A binder for this site has to cover exposed hydrophobic side chains on a set of helices while also accommodating the charged and polar groups scattered among them. Burying greasy surface generally pays, but burying a charge without a partner is costly. The target is a YlbF family regulator from a Lachnospiraceae bacterium, and the binder is a 63-residue minibinder. Every structure and effect on binding described here is a computed estimate, and none has been measured.

Target sequence: MEQTLDRAVEVLIEQLLLTTEYTTYLKMKEKIEDDEECLNKIRRFRQLSDELQNLTDEQRIREAARIEAECDALCDDPRVLDFMQSEIDFVRLYQGIIGRIITEIDIED

Starting binder sequence: MSLKEKVKANLKKDDDFVKYFKEFVKEVKESPDDDEKEELIHKARINLTLMAYANFYEFLKIL

Predicted structure:
């Protein structure tokens, strides 16, 4: 029984690795893997995204526009935008899978 | 709100972002002002990307 569930997970992973979203992500990642200028911008984007999610509601009113403008500026670089879009497109795919599991399987509050 | 309800709302918000983006791009492409179309669509792609990352981080906090 546990082996059957393990096999189902293996099949899911195999299908995820075959998606256009994942293969596009790998292509974009390969394009930038030795591009330190681009990688530094991506690291900064992630820092800013983390900062945004940690703001209080009051801080968000004052700070969000500045942080979003800096993220905008980082993504004006097409190397950065192409990578970030490919990454989030794949992440959305498995976010949806996790969300489906949670919404279709009832667990007590 | 329950975990199930929070996750449903998060996933619906993400679907709405994509729908709104597609509607915006369609309106821009149909606009008579051609000078700024590519820049407007580029900025919209950036905004969709930012909103998607923010929504994913929110999703992780729900879990």
């Amino acid at each position: 029984m546990e082996q059957t569930l393990d096999r189902a997970v293996e099949v899911l992973i195999e299908q995820l690795l075959l998606t256009t979203e994942y293969t596009t992500y790998l292509k974009m990642k390969e394009k930038i893997e030795d591009d330190e200028e681009c990688l530094n911008k991506i690291r900064r984007f992630r820092q800013l995204s983390d900062e945004l999610q940690n703001l209080t509601d009051e801080q968000r009113i004052r700070e969000a526009a500045r942080i979003e403008a800096e993220c905008d500026a980082l993504c004006d670089d097409p190397r950065v935008l192409d990578f970030m879009q490919s990454e989030i497109d794949f992440v959305r795919l498995y976010q949806g899978i996790i969300g489906r599991i949670i919404t279709e399987i009832d667990i007590e509050d | 709100m329950s975990l199930k309800e929070k996750v449903k709302a998060n996933l619906k918000k993400d679907d709405d972002f994509v729908k709104y983006f597609k509607e915006f791009v369609k309106e821009v492409k149909e606009s008579p002002d051609d000078d700024e179309k590519e820049e407007l669509i580029h900025k919209a792609r950036i905004n969709l990307t930012l909103m998607a990352y923010a929504n994913f981080y929110e999703f992780l906090k729900i879990l």

The binder's first helix lies along the target's Arg92 to Thr103. Its second helix runs from the target's Asp76 past Phe45, Met84 and Ile88 toward Gln53 and Gln95. Edits are always in the binder, and each mutant is built on and compared with the reference, the best design so far.

The first mutant combines Lys4Tyr, Phe59Tyr and Lys61Glu. Lys4 forms a salt bridge with the target's Asp106 and hydrogen-bonds to the Thr103 backbone. Phe59 rests on the target's Gln95, Ile98 and Gly99, and Lys61 bonds to its Gln53 backbone. Predicted binding is far weaker, and the model cannot place the binder with confidence. Removing both lysines' interactions and adding a hydroxyl near a hydrophobic patch could each contribute.

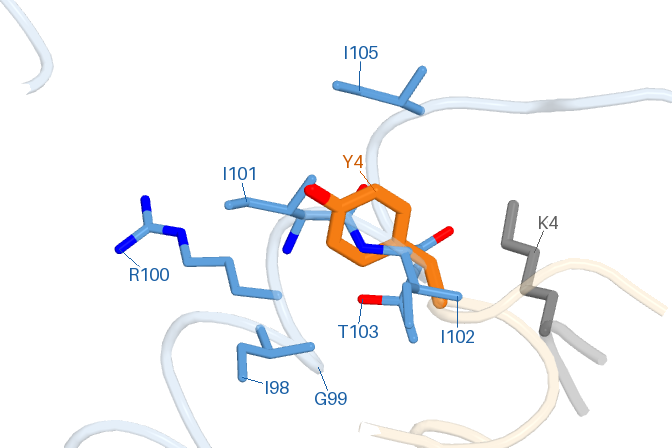
Lys4Tyr, overlaid on the reference pose near the target's Ile102 and Thr103, with the old side chain gray, the new one orange and target residues blue. In every panel, a dashed line is a polar contact in that particular model; the text follows the consensus of the predictions, so the two can differ.

Next come Phe17Gly, Asn55Asp and Phe59Leu. Phe17 has no consistent contact with the target, Asn55 grazes the target's Gln95, and Phe59 covers the patch at Ile98. This mutant comes out far behind in the prediction, without a reliable pose. Glycine may loosen the binder's first helix, while leucine offers less surface than a ring.

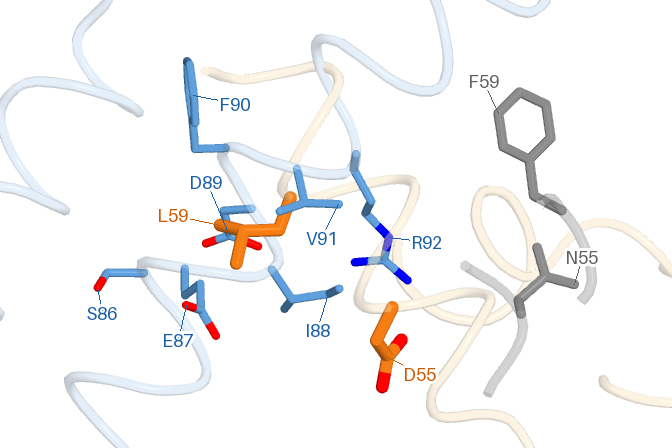
Phe59Leu and Asn55Asp, overlaid on the reference pose, with the target's Ile88, Val91 and Arg92.

Thr49Leu is a single edit in the second helix, where the threonine touches only the target's Met84. It is predicted to stabilize the complex, and the mutant becomes the reference. Leu49 reaches the target's Phe45, Met84, Gln85 and Ile88, and the neighboring Leu50 gains contact with the target's Ser49, Leu52 and Glu68. Salt bridges from the binder's Asp14 and Lys43 disappear. Filling a largely hydrophobic pocket with a longer nonpolar side chain apparently outweighs those losses.

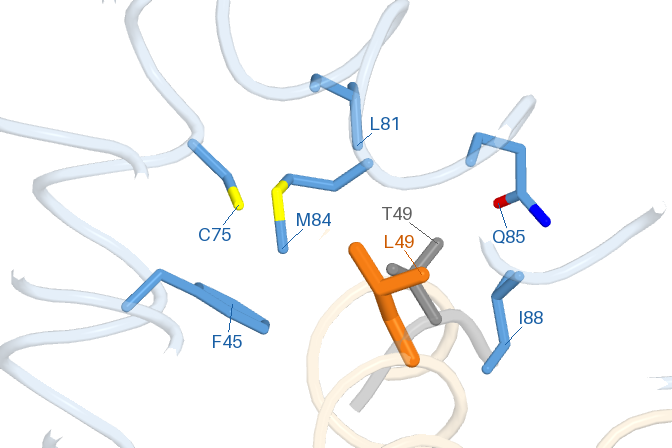
Thr49Leu among the target's Phe45, Met84, Gln85 and Ile88.

The following mutant carries Arg45Gln, Asn47Gln and Phe59Leu. Arg45 and Asn47 only brush the target's Gln85 and Glu68, respectively, while Phe59 sits on its usual patch. Predicted binding is weaker. Gln45 gains a hydrogen bond to the target's Gln85, and Gln47 settles against Glu68, but Leu59 no longer reaches the target's Ile98 or Gly99. The binder's Val7 and Asn10 also lose contacts, suggesting that this end of the interface loosens.

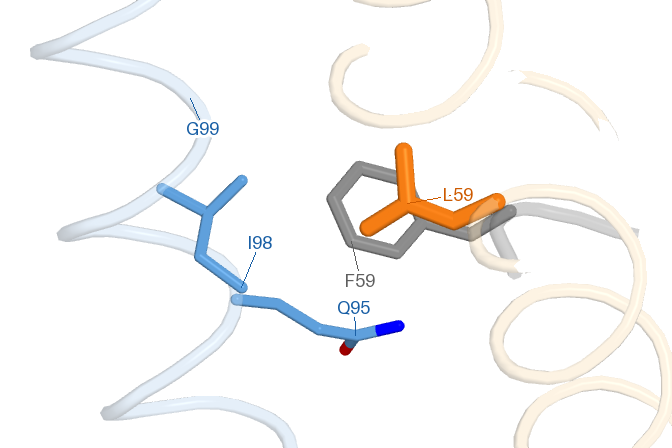
Phe59Leu beside the target's Gln95, Ile98 and Gly99.

His42Gln, Leu49Glu and Phe56Ala are tried together. His42 lightly touches the target's surface around Asp76, Leu49 fills the pocket at Phe45, and Phe56 lies on the target's Val91 and Gln95. The set is predicted to destabilize the complex severely, and no dependable pose emerges. A carboxylate among hydrophobic side chains is a likely cost, as is the missing ring at position 56.

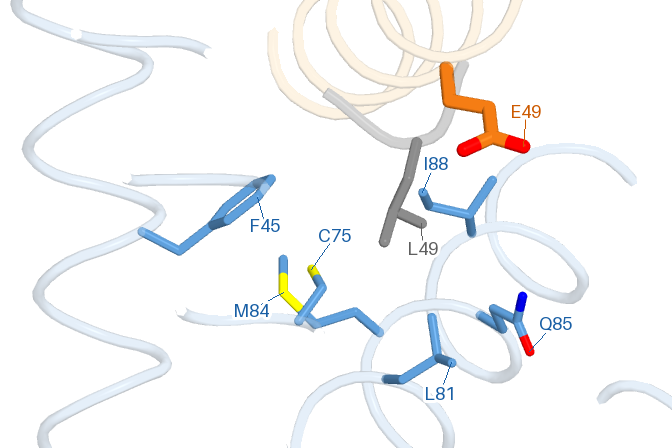
Leu49Glu with the target's Phe45, Leu81, Met84 and Ile88.

Leu49Ile, Leu50Asp and Met51Val alter consecutive residues. Beside Leu49 in its pocket, Leu50 contacts the target's Phe45, Ser49, Leu52, Glu68 and Cys71, and Met51 touches the target's Leu52. Predicted binding falls sharply, and the binder's placement becomes uncertain. Aspartate would bring a negative charge near the target's Phe45 and Glu68, and the two beta-branched replacements suit a helix less well.

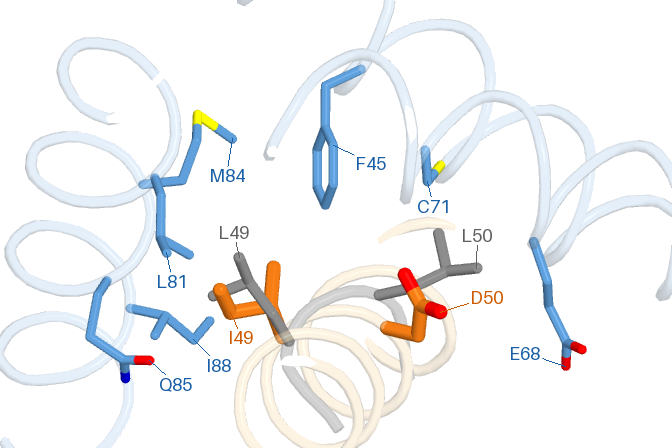
Leu49Ile and Leu50Asp, overlaid on the reference pose, near the target's Phe45, Glu68, Cys71 and Met84.

Another mutant combines Asp14Tyr, Arg45Gln and Tyr53Arg. Asp14 hydrogen-bonds to the target's Gln95, and Arg45 skims its Gln85. Tyr53 lies against the target's Phe45, Met84 and Ile88, bonding to Glu87 and the Met84 backbone. The mutant comes out ahead in the prediction, and all three edits enter the reference. Arg53 takes different partners, forming a salt bridge with the target's Asp50 and a hydrogen bond with Ser49, despite the like charge of nearby Arg46. Tyr14 leans on the target's Arg92, Gln45 makes no lasting contact, and the binder's Asn55 now bonds to the target's Arg92 and Gln95. The new polar network is a plausible source of the gain, though no edit can be credited alone.

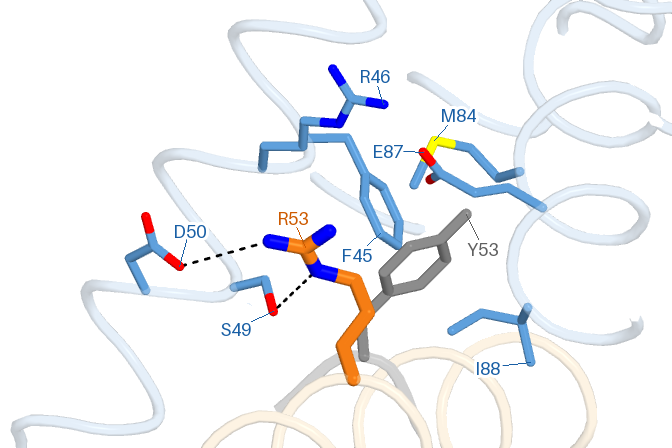
Tyr53Arg with the target's Arg46, Ser49, Asp50, Met84 and Glu87.

Val7Leu, Leu49Met and Phe56Tyr are all chemically conservative. Val7 nestles against the target's Gly99, Ile102 and Thr103, Leu49 against Phe45, Met84 and Ile88, and Phe56 against Val91 and Gln95. Together the edits are predicted to destabilize the complex. Met49 keeps its partners and adds the target's Leu81, and Tyr56 keeps its own. Leu7, however, retains only the target's Ile102, and the binder's Ala52 parts from Ile88. Slightly larger side chains may hold the helices away from a close fit.

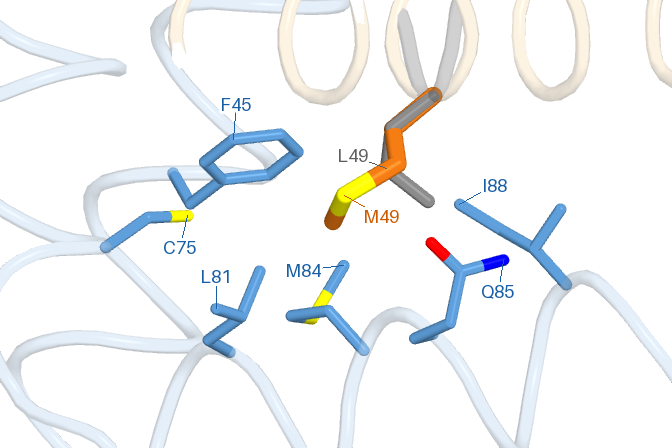
Leu49Met among the target's Phe45, Leu81, Met84 and Ile88.

Arg53Val, made alone, replaces the residue that pairs with the target's Asp50 and bonds to Ser49. Predicted binding is weaker. Valine touches the target's Ser49 and Ile88 but can make neither polar interaction, and extra packing by the binder's Leu50 and Met51 does not compensate. The position seems to benefit from a long side chain with a polar tip, although this comparison does not rank arginine against the original tyrosine.

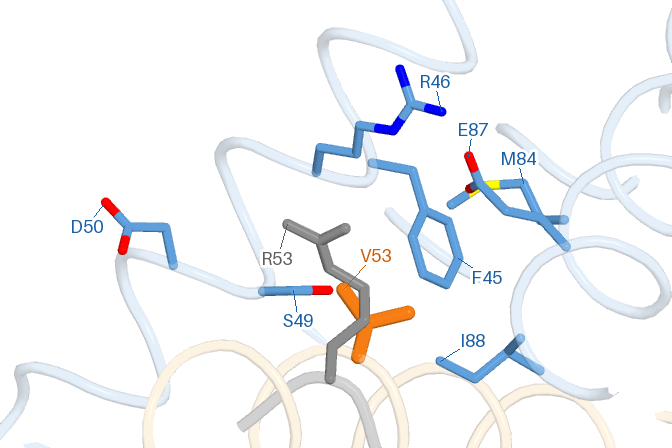
Arg53Val with the target's Ser49, Asp50 and Ile88.

Leu49Tyr, Leu50Tyr and Phe56Met follow. The two leucines flank the target's Phe45, and Phe56 covers its Val91 and Gln95. The prediction puts this mutant far behind and gives no trustworthy pose. Adjacent tyrosines may be too bulky and too polar for the space the leucines occupy, though the loss of the Phe56 ring could also matter.

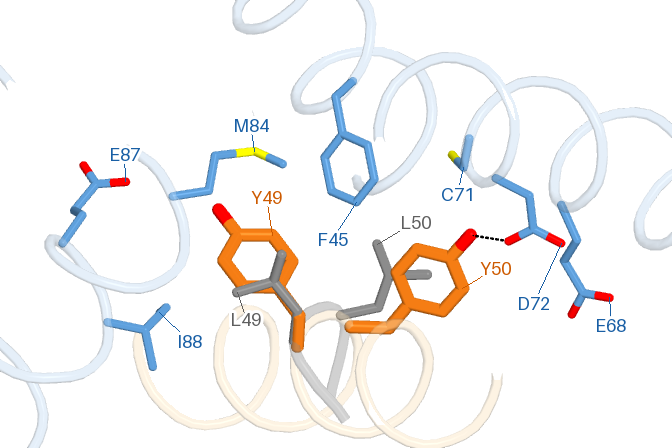
Leu49Tyr and Leu50Tyr near the target's Phe45, Cys71, Met84 and Ile88.

In the mutant with Lys43Gln, Asn55Gln and Phe59Ser, the original Lys43 has only a marginal contact with the target's Asp72. Asn55 bonds to the target's Arg92 and Gln95, and Phe59 covers Ile98 and Gly99. A large loss of binding is predicted. Neither new glutamine holds on to the target, and Ser59 makes only a hydrogen bond to Gln95. The binder's Leu11 shifts from the target's Gly99 toward Arg92. One new hydrogen bond probably cannot repay the lost ring and the asparagine's bonds.

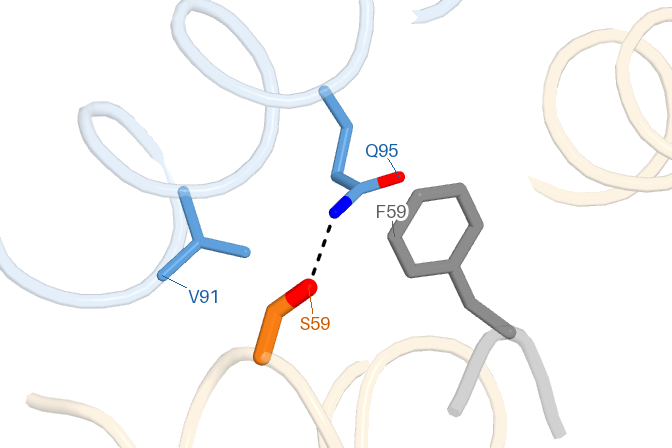
Phe59Ser near the target's Val91 and Gln95, with the old binder overlaid on the new pose.

Tyr14Ser, His42Lys and Ile46Val come next. Tyr14 rests on the target's Arg92, His42 on Cys75, and Ile46 on Cys71 and Cys75. Predicted binding is stronger, so this mutant takes over as the reference. Lys42 forms a salt bridge with the target's Asp76 and bonds to the Asp72 backbone, while Val46 keeps both cysteine contacts and adds Asp72. Ser14 hydrogen-bonds to the target's Arg92, which also gains a salt bridge from the binder's Asp15 and packing from Val18, though it loses its bond to Asn55. Better charge pairing in both regions is a reasonable explanation, but their shares cannot be separated.

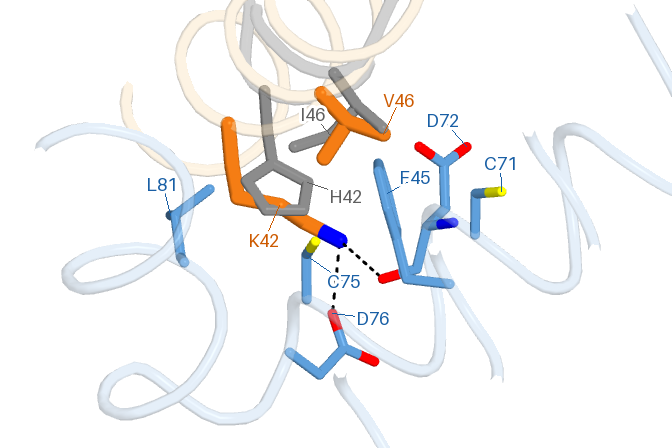
Ile46Val and His42Lys beside the target's Cys71, Asp72, Cys75 and Asp76.

Ser14Asn, Leu48Tyr and Phe59Leu replace, in turn, a hydrogen-bond partner of the target's Arg92, a residue just reaching its Gln85, and the ring over its Ile98. This combination falls behind in the prediction. Asn14 bonds to the target's Gln95 instead, Tyr48 meets Ile88, and Leu59 again keeps only Gln95. The binder's Leu49 also loses the target's Phe45, and Asn55 its bond to Gln95. The added peripheral packing seems a poor trade for these contacts.

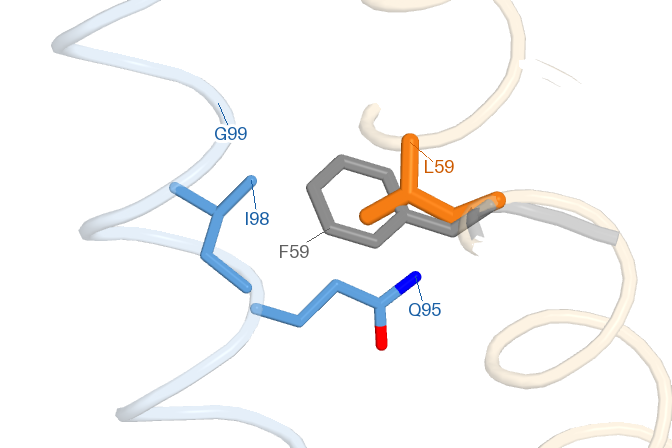
Phe59Leu with the target's Gln95, Ile98 and Gly99.

Ala52Tyr, Ala54Leu and Phe59Leu enlarge two residues and shrink another. Ala52 touches the target's Ile88, Ala54 its Gln53, and Phe59 the Ile98 patch. The edits are predicted to destabilize the complex greatly. Tyr52 adds contacts with the target's Arg92 and Gln95, Leu54 stays on Gln53, and Leu59 again misses Ile98 and Gly99. The binder's Ser14 loses its bond to the target's Arg92, and Asn55 its bond to Gln95. Crowding may be responsible, but the contacts do not fully explain so large a drop.

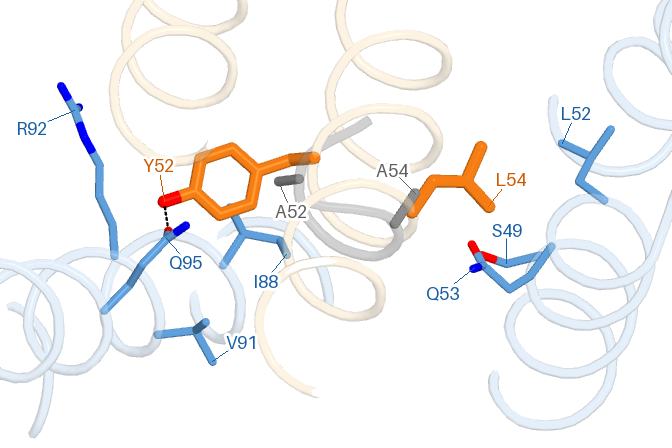
Ala52Tyr and Ala54Leu near the target's Gln53, Ile88, Arg92 and Gln95.

Leu3Lys, Leu11Phe and Leu49Arg each replace an interface leucine. Leu3 touches the target's Ile102, Leu11 its Gln95 and Gly99, and Leu49 the Phe45 pocket. Predicted binding is much weaker, with no well-defined pose. Two positive charges land on hydrophobic surfaces, presumably at a high cost in lost hydration.

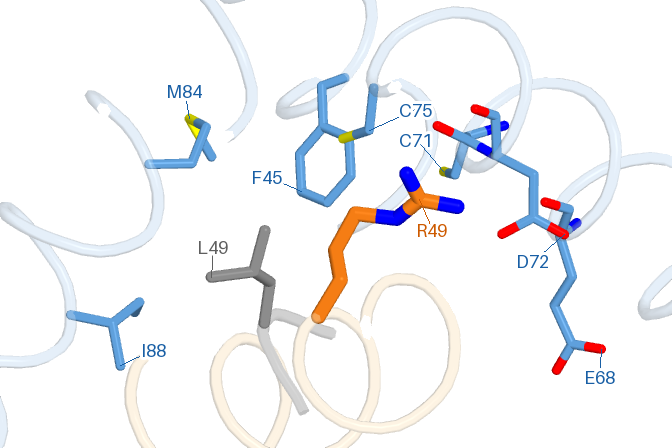
Leu49Arg, overlaid on the reference pose, with the target's Phe45, Met84 and Ile88.

Ala54Gly removes just the methyl group that touches the target's Gln53. The mutant comes out far behind in the prediction, and its docking is uncertain. So small a contact hardly explains the result. Glycine's flexibility may unsettle the helix that carries the binder's Arg53, Phe56 and Phe59.

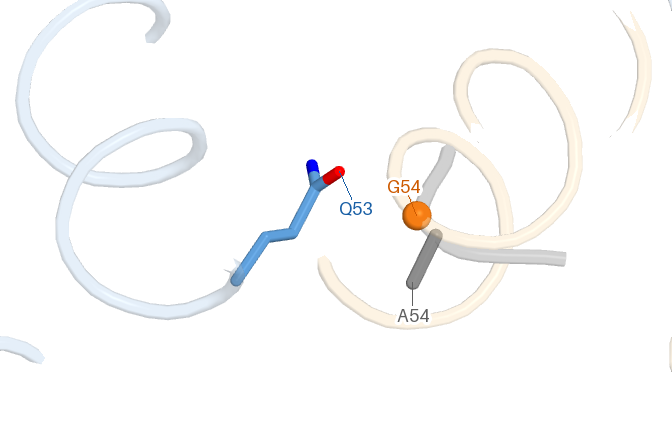
Ala54Gly beside the target's Gln53.

Phe21His changes a first-helix residue with no regular contact to the target. Predicted binding is essentially unchanged, and the reference stays. Histidine does not engage the target either, which probably explains the tolerance.

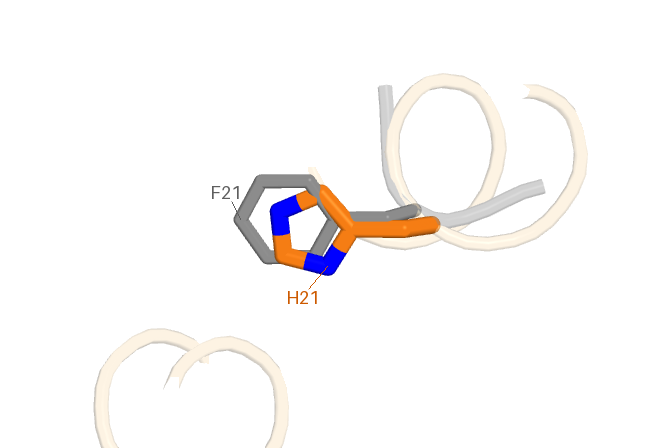
Phe21His, with no target residue near enough to be drawn.

The best design overall is the reference established by Tyr14Ser, His42Lys and Ile46Val. It differs from the start by Asp14Ser, His42Lys, Arg45Gln, Ile46Val, Thr49Leu and Tyr53Arg. Its predicted binding is far stronger than the starting design's, and its interface is modelled with confidence.

Final binder sequence: MSLKEKVKANLKKSDDFVKYFKEFVKEVKESPDDDEKEELIKKAQVNLLLMARANFYEFLKIL

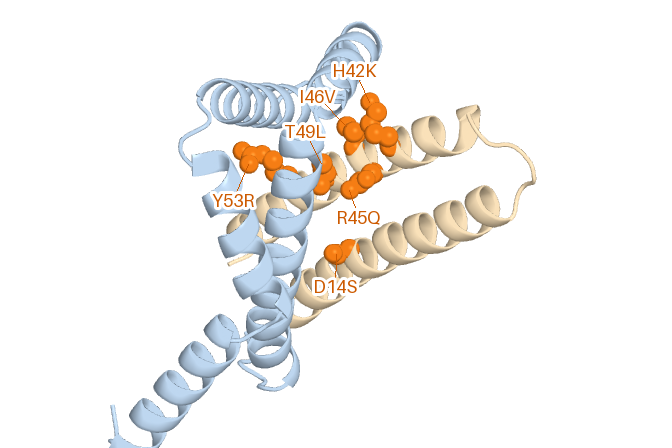
The whole final complex, with the target pale blue, the binder pale orange and side chains that differ from the start as orange spheres.

For this target, the predictions favor a closely fitted hydrophobic center with matched polar groups around it. The clearest evidence is for leucine at binder position 49, in the pocket formed by the target's Phe45, Met84 and Ile88. The binder's Val46, Leu50 and Phe56 extend that packing, and Leu3, Val7 and Leu11 cover the target's surface around Gly99 and Ile102. Phenylalanine appears preferred at binder position 59, since every mutant replacing it falls behind, although it is never edited alone.

Around that center, the predictions favor arginine over valine at binder position 53, facing the target's Asp50 and Ser49. With less direct evidence, they favor a binder lysine at 42 for the target's Asp76, and Ser14 and Asp15 for its Arg92. They argue against charges at binder positions 49 and 50, bulky replacements in the snug stretch from 49 to 54, glycine at 54, and giving up central hydrophobic packing for an extra contact at the edge.